# Reviewing a minibinder against a CheW-like domain

The target was a CheW-like domain-containing protein from Gammaproteobacteria, possibly one domain of a longer chain.

Target sequence: MNTQWVNFEIAGEDYCLTVDDIQEILNYETPTPVPGSSPEVTGILNVRGEVVTVLSGRRLLDLKEKEPETAWRIITMQSHGVYYGLIVDGVNEMIEINLDKLETAPSTGAVSTSELILGTYHHKDRLIIALDLSRYVEFA

The starting design was a helical minibinder of 91 residues: GEVRRILENKPYLRKFLEIHDRLMDKIRRAGGSSVEYALNVIQLTQMLITETKRNGDREAEAYFRKLQNKAIEAAQGGPAAFFALVREYFL

Modelled complex:
Amino acid sequence: MNTQWVNFEIAGEDYCLTVDDIQEILNYETPTPVPGSSPEVTGILNVRGEVVTVLSGRRLLDLKEKEPETAWRIITMQSHGVYYGLIVDGVNEMIEINLDKLETAPSTGAVSTSELILGTYHHKDRLIIALDLSRYVEFA
Amino acid sequence: GEVRRILENKPYLRKFLEIHDRLMDKIRRAGGSSVEYALNVIQLTQMLITETKRNGDREAEAYFRKLQNKAIEAAQGGPAAFFALVREYFL
């Protein structure tokens, strides 16, 4: 059975998240900083009355920082009753992935947290890294 | 505090007591730096908003939405404002 995923880019590398986890995709806006937050948290946004904790995709994956650009997007999702947003450099396309074709991800120098990587998928000569952000736990 | 009593008195919210108590322990141990836990307090209110909404408990939902707004404002107001909010509602 094929499943739907959104392909996006961070620092020149391709990533994806299952459509089932995604609430919406927003244009980038600067989050409001909150004192004492973890390094990967850039702040919070109010999205239609709900607080969204916004993570920098670059910081989360230990990639080189960059100033915001017009193409930046925030992919929102919900985990354990909390809404999260992931800042990405841009959103490319929706792709169908056969879960049987996901391969165990090799550890790379570009990804500092292997716990967030679900696997890899070869699509049209590109390697796409599938993420599972439900494994991200700010509270614990 | 008032938040803890609400969690104790509503069976569907009791699962949040452990998270609440651990967070309050961290805040007590922080001394003058309790505002460093502002995001965690805000996230706890969001969990409670989500759960009260799911359960149709509109009075509790309204309470936690108001508390969340206060927590965001207090965090922006600095350490003293934040600690005063935590002391009033959580401790």
């Amino acid at each position: 059975m094929n499943t739907q995923w959104v392909n996006f880019e961070i620092a020149g590398e391709d990533y994806c998240l299952t459509v089932d986890d995604i609430q919406e995709i927003l244009n980038y806006e600067t989050p409001t900083p909150v004192p004492g937050s973890s390094p990967e948290v850039t702040g919070i946004l109010n999205v239609r009355g709900e607080v969204v904790t916004v993570l920098s995709g670059r910081r989360l994956l230990d990639l080189k920082e960059k100033e915001p650009e017009t193409a930046w997007r925030i992919i929102t999702m919900q985990s354990h009753g909390v809404y999260y947003g992931l800042i990405v450099d841009g959103v490319n396309e929706m792709i169908e992935i056969n879960l049987d074709k996901l391969e165990t991800a090799p550890s790379t120098g570009a990804v500092s947290t292997s716990e967030l990587i679900l696997g890899t998928y070869h699509h049209k000569d590109r390697l796409i890294i599938a993420l599972d952000l439900s494994r991200y736990v700010e509270f614990a | 505090g008032e938040v803890r009593r609400i969690l104790e008195n509503k069976p569907y919210l009791r699962k949040f007591l452990e998270i609440h108590d651990r967070l309050m322990d961290k805040i007590r141990r922080a001394g003058g730096s309790s505002v460093e836990y502002a995001l965690n307090v805000i996230q706890l209110t969001q969990m409670l908003i989500t759960e009260t909404k799911r359960n149709g408990d509109r009075e509790a939902e309204a309470y936690f939405r108001k508390l969340q707004n206060k927590a965001i404002e207090a965090a922006q107001g600095g350490p003293a404002a934040f600690f005063a909010l935590v002391r009033e509602y959580f401790l």

The site combined target strand residues, including Ile44, Glu50, Val51, Thr53, Val82 and Tyr83, with loop residues around Pro35 and Phe139. The binder faced it mainly with helices 3 and 4. All structures and effects below came from computational prediction, and none was measured.

## 1. V86A

Binder Val86, in helix 5, had no stable contact with the target. With V86A, predicted binding moved sharply upward, and the mutation was kept. Alanine made no lasting contact either, so the interface did not explain the gain. Its smaller size and stronger helix preference may have suited the binder's own fold.

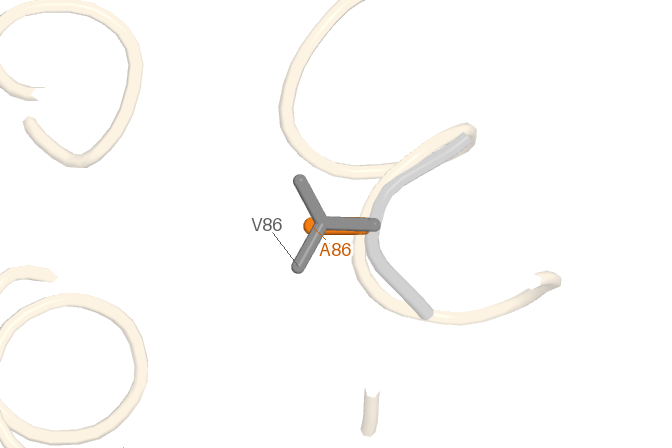
V86A, with no target residue near enough to draw; close-ups show the old side chain in gray, the new in orange and target residues in blue. The close-ups each come from a single predicted structure, whose polar contacts are dashed; only those that persist from model to model count as bonds in the text.

## 2. Q46L

Binder Gln46, in helix 3, hydrogen-bonded to the target's Glu50 and Val51 backbone and lay against its Tyr83. After Q46L, predicted affinity was far lower. The complex could not be modelled reliably, though leucine's inability to hydrogen-bond through its side chain was a plausible cause.

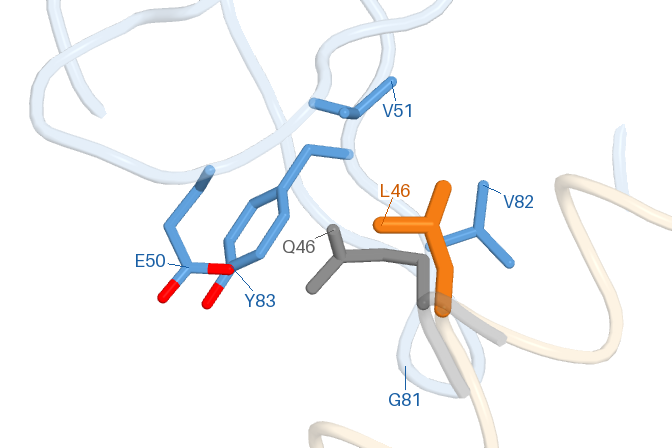
Q46L with target Glu50, Val51, Val82 and Tyr83.

## 3. Q46K

Q46K replaced the same glutamine, beside target Glu50, Val51 and Tyr83, with lysine. Given this mutation, the binder was expected to bind much worse, and its placement was uncertain. A positive charge near Glu50 apparently could not substitute for the shape and polarity of a neutral amide.

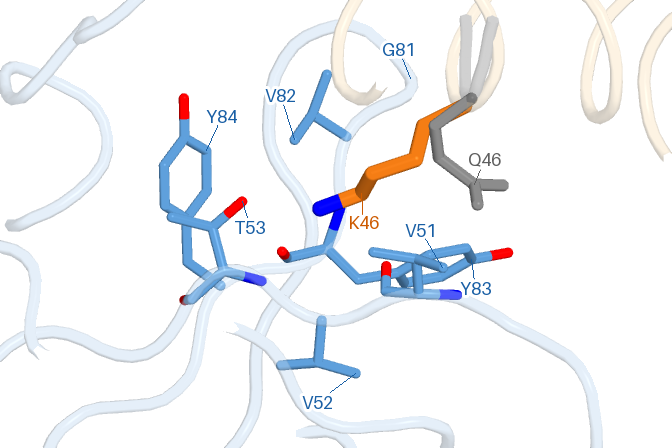
Q46K laid onto the earlier design's pose, with target Val51, Thr53, Val82 and Tyr83.

## 4. I49H

Binder Ile49, in helix 3, only grazed target Glu50. For I49H, predicted binding held about steady, and the mutation was not kept. Histidine was equally peripheral. Binder Gln46 lost its hydrogen bond to target Glu50 and gained one to the Tyr83 backbone, suggesting that its partners could vary.

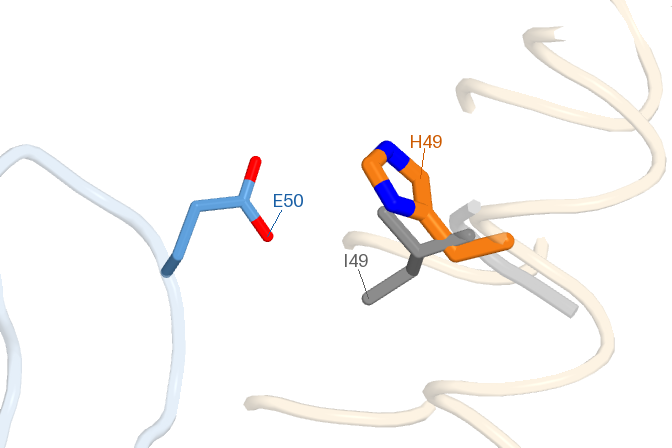
I49H beside target Glu50.

## 5. L39Y

Binder Leu39, in helix 3, rested on target Val41 and Thr53. L39Y sent predicted binding upward and joined V86A in the best design so far.

Tyrosine kept those contacts, reached target Val34, Gly36 and Ser37, and hydrogen-bonded to Glu138, while its backbone bonded to that of Pro35. Binder Gln43 also bonded to target Glu138. These additions probably outweighed Gln46 losing its hydrogen bonds to the target's Glu50 and Val51.

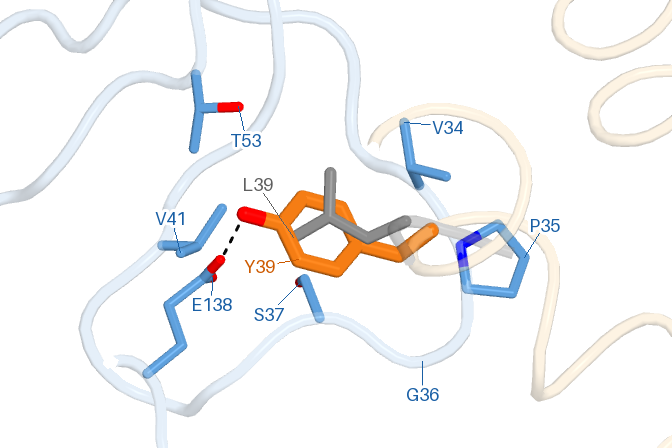
L39Y among target Val34, Pro35, Val41, Thr53 and Glu138.

## 6. N55R

Binder Asn55, in helix 3, had no persistent target partner. After N55R, modelled affinity was about the same, and asparagine stayed. Arginine found no partner either, which probably left its charge with little to contribute.

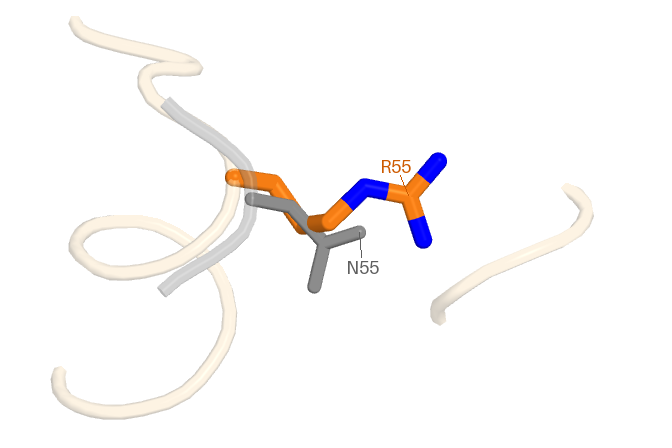
N55R, with no target residue close enough to draw.

## 7. E36L/Q43D/I49E/Q68W

Binder Gln43 hydrogen-bonded to target Thr53 and Glu138 and touched Val82, while binder Gln68, in helix 4, lay on target Val51. The binder's Glu36 skimmed target Pro35 and Gly36, and its Ile49 skimmed target Glu50.

With all four mutations, the binder was predicted to bind far worse, and no dependable complex emerged. New acids near the target's glutamates may have been repelled, or tryptophan may have been too bulky, but these effects could not be separated.

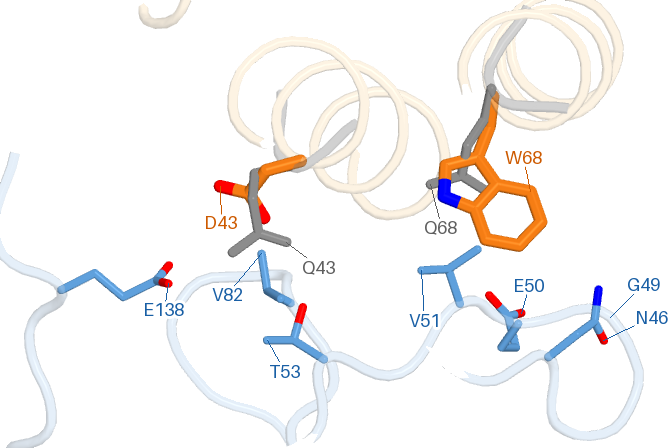
Q43D and Q68W laid onto the earlier design's pose, with target Val51, Thr53, Val82 and Glu138.

## 8. M47T

Binder Met47, in helix 3, sat against target Val82. For M47T, computed binding was much lower. Threonine only brushed target His80, Gly81, Val82 and Phe139, and binder Gln43 lost its contact with Val82. A short, polar side chain probably could not cover this hydrophobic patch as methionine had.

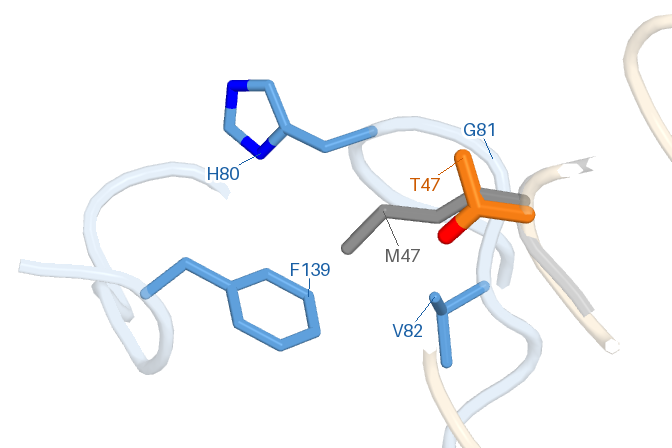
M47T with target His80, Gly81, Val82 and Phe139.

## 9. Q46R/I49V/A75V/Q76E

Binder Gln46 now touched target Val82. The binder's Ile49, Ala75 and Gln76 made glancing contact with the target's Glu50, Pro35 and Thr32, respectively. Together, the mutations sent predicted binding steeply downward and left the binding mode unresolved. Losing Gln46 was a likely contributor, given the earlier single mutants, but was not isolated here.

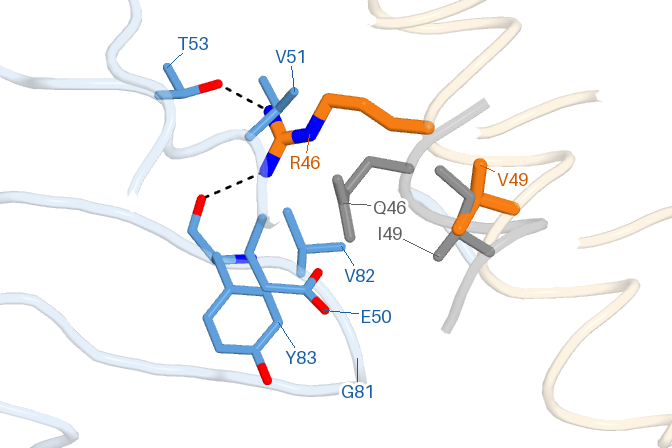
Q46R and I49V with target Glu50, Val51, Val82 and Tyr83.

## 10. S33R/E36K/Y39L/R65G

In a binder loop, Ser33 had no regular target contact and Glu36 skimmed target Pro35 and Gly36. Binder Tyr39 spanned the target from Val34 to Glu138. Binder Arg65, in helix 4, formed a salt bridge with target Glu50 and a hydrogen bond to the Gly49 backbone.

After these mutations, predicted affinity was higher. All were carried forward alongside V86A, returning position 39 to leucine.

Leu39 touched target Val34, Val41 and Thr53, and binder Gln46 regained its bond to the target's Val51 backbone. Binder Arg33 and Gly65 had no lasting contacts, and Lys36 only grazed target Gly36. A more positive loop may have suited this acidic target, but no single mutation could be credited. The salt bridge was dispensable in this combination.

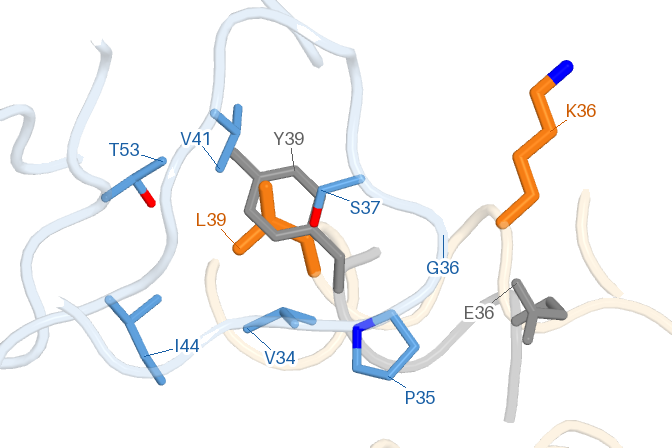
Y39L and E36K with target Val34, Pro35, Gly36, Val41 and Thr53.

## 11. N40L

Binder Asn40, in helix 3, leaned on target Phe139. Given N40L, the binder was expected to bind worse. Leucine touched both Phe139 and Glu138 of the target, and new hydrogen bonds appeared elsewhere, so the contacts did not readily explain the decline. A nonpolar group beside Glu138 may have been unfavorable.

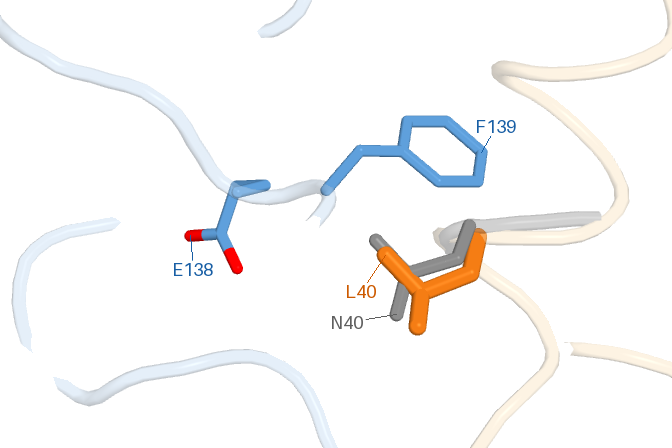
N40L beside target Glu138 and Phe139.

## 12. Q46K

In the best design so far, Gln46 lay against target Glu50, Val51 and Tyr83 and hydrogen-bonded to the Val51 backbone. For Q46K, predicted binding was again far lower, with no trustworthy placement. Binder Arg65 was now gone, so competition with it for target Glu50 was an unlikely explanation for lysine's effect.

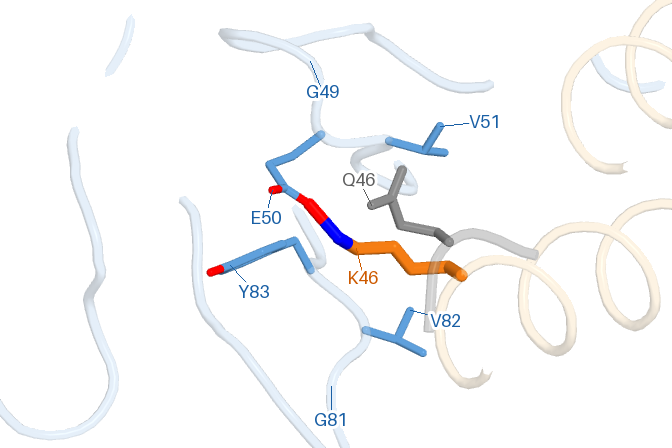
Q46K with target Glu50, Val51, Val82 and Tyr83.

## 13. L39F

Binder Leu39 covered target Val34, Val41 and Thr53. With L39F, computed binding turned sharply downward. Phenylalanine added contacts with target Ser37 and Glu138, but binder Gln43 lost its hydrogen bond to target Thr53 and its contact with Val82.

The ring may have disturbed Gln43 without offering tyrosine's compensating hydroxyl. Tyrosine had been tried in a different background, however, so the comparison was imperfect.

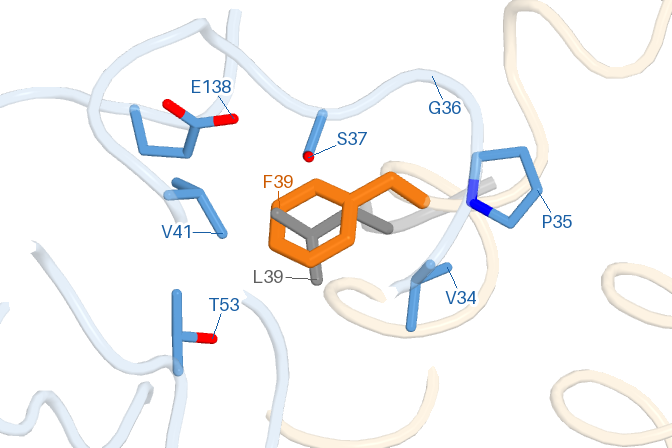
L39F among target Val34, Ser37, Val41, Thr53 and Glu138.

## 14. K26A/I42A/Q46D/Q68R

Binder Lys26, in helix 2, had no consistent target contact. The binder's Ile42 rested on target Val34, its Gln46 on target Glu50, Val51 and Tyr83, and its Gln68 on target Val51. After these mutations, modelled affinity was much lower and the docking was uncertain. Reduced cover of Val34 and an acid beside Glu50 were both possible causes.

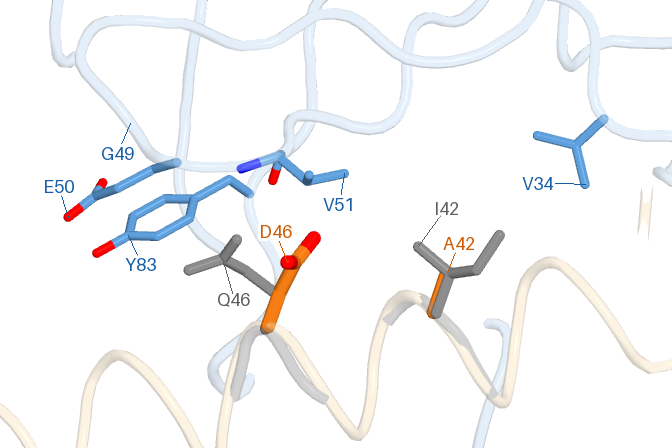
Q46D and I42A laid onto the earlier design's pose, with target Val34, Glu50, Val51 and Tyr83.

## 15. A38R

Binder Ala38, in helix 3, lightly touched target Val34 and Pro35. With A38R, the binder was predicted to bind far worse. Arginine made no firmer contact, and binder Val35 came off target Pro35, although helix 2 gained contacts with the target's C-terminus. The long, charged side chain may have unsettled the fit against this nonpolar loop.

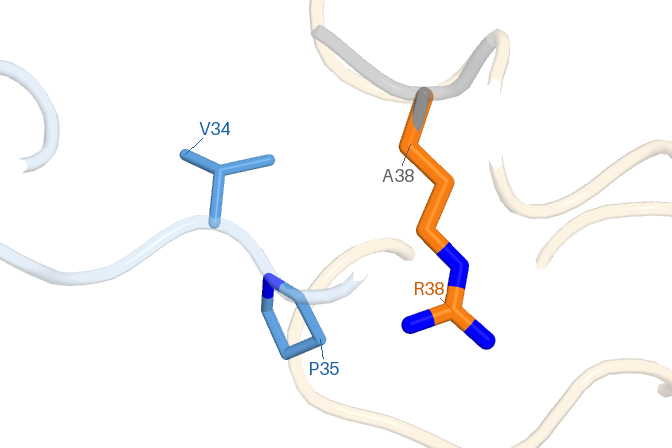
A38R beside target Val34 and Pro35.

## 16. V35Q

Binder Val35, in the loop before helix 3, lay on target Pro35. For V35Q, expected binding was essentially steady, and valine stayed. Glutamine preserved the contact, suggesting that it did not require a strictly hydrophobic residue.

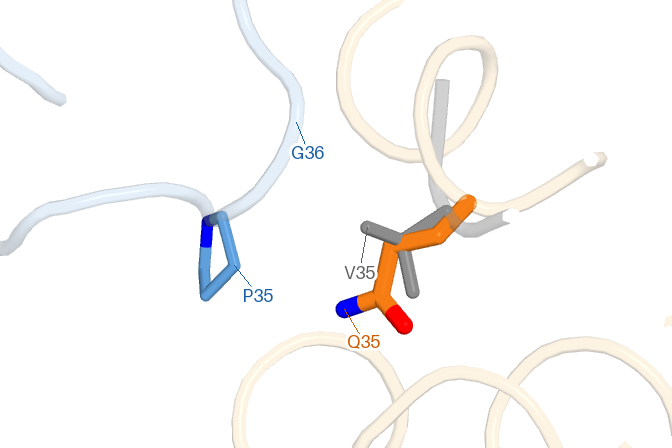
V35Q beside target Pro35 and Gly36.

## 17. L23V/L39H/M47N/Q68V

The binder's Leu23 grazed target Phe139, and its Gln68 touched target Val51. Binder Leu39 covered target Val34, Val41 and Thr53, while binder Met47 covered target Gly81, Val82 and Phe139. The combined mutations drove predicted binding far downward, with no credible complex. Making two hydrophobic anchors polar was a plausible cause, though individual effects remained unknown.

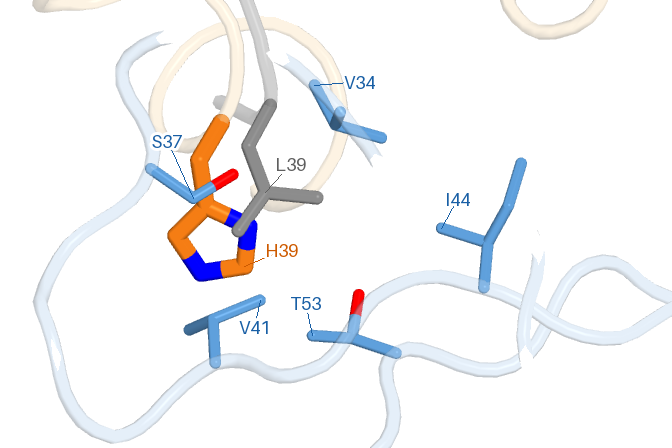
L39H with target Val34, Val41, Ile44 and Thr53.

## 18. L7I

Binder Leu7, in helix 1, made no sustained target contact. After L7I, predicted affinity was about the same, and the mutation was not kept. Isoleucine also stayed clear of the target, and so conservative a swap probably changed little.

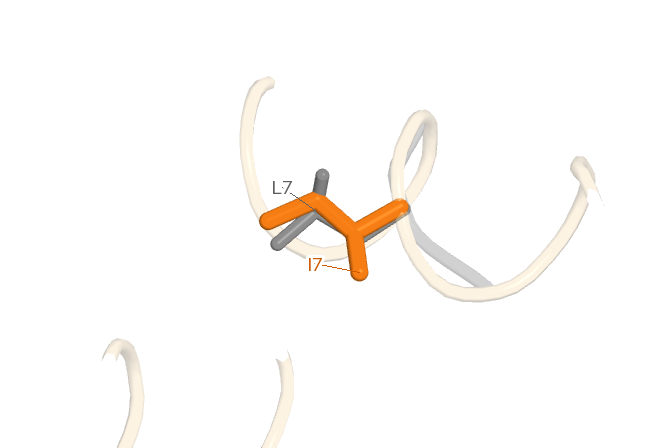
L7I, with no target residue within drawing range.

## 19. V35T

V35T placed a similarly shaped, polar residue where binder Val35 met target Pro35. The mutant was expected to bind much as before, and valine was retained. Threonine kept the contact and hydrogen-bonded to the backbone of target Pro35 and Gly36. Those bonds may simply have replaced bonds to water.

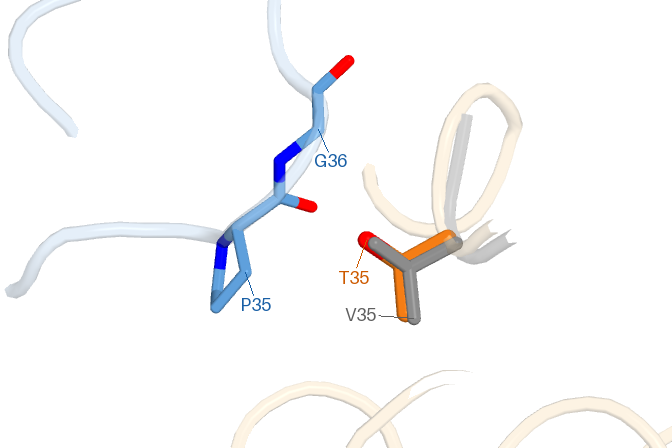
V35T beside target Pro35 and Gly36.

## The final design

The best design overall was mutant 10, which differed from the start by S33R/E36K/R65G/V86A. It was predicted to bind far better than the starting design, and its interface was modelled with confidence.

Final sequence: GEVRRILENKPYLRKFLEIHDRLMDKIRRAGGRSVKYALNVIQLTQMLITETKRNGDREAEAYFGKLQNKAIEAAQGGPAAFFALAREYFL

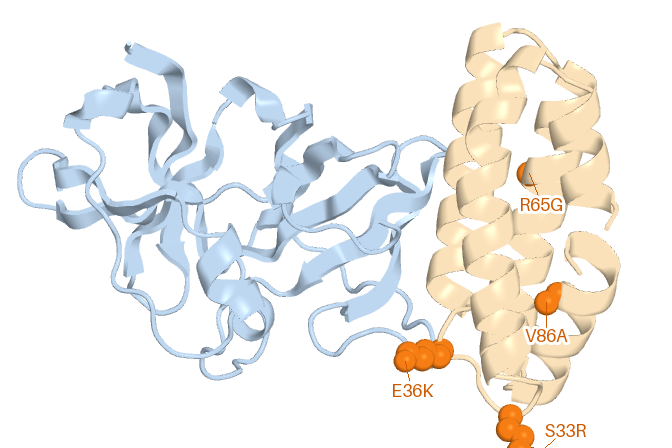
The final complex, with the target in pale blue, the binder in pale orange and side chains that differ from the start as orange spheres.

## What this target wants

The predictions favored an interface carried by binder helix 3. They preferred glutamine at 46, beside target Glu50, Val51 and Tyr83, and long, hydrophobic methionine at 47, over target Val82 and Phe139. At 39, they favored leucine over target Val34, Val41 and Thr53, with tyrosine a candidate where it could bond to Glu138. Asparagine was preferred at 40 and small alanine at 38.

The binder's Ile42 on target Val34, Gln43 bonded to target Thr53 and Gln68 on target Val51 also held the modelled interface, but were changed only in combinations. Its Ile19, Ile72 and Gln76 met target Phe139, Ile44 and Pro33, respectively, and went untested.

Away from the central contacts, the predictions favored Ala86 and, as a group, Arg33, Lys36 and Gly65 with Leu39. Binder positions 35 and 49 tolerated polar substitutions. The predictions argued against replacing Gln46, shortening Met47 to a polar residue, or introducing Arg38, Phe39 or Leu40. Extra contacts alone were a poor guide to predicted affinity.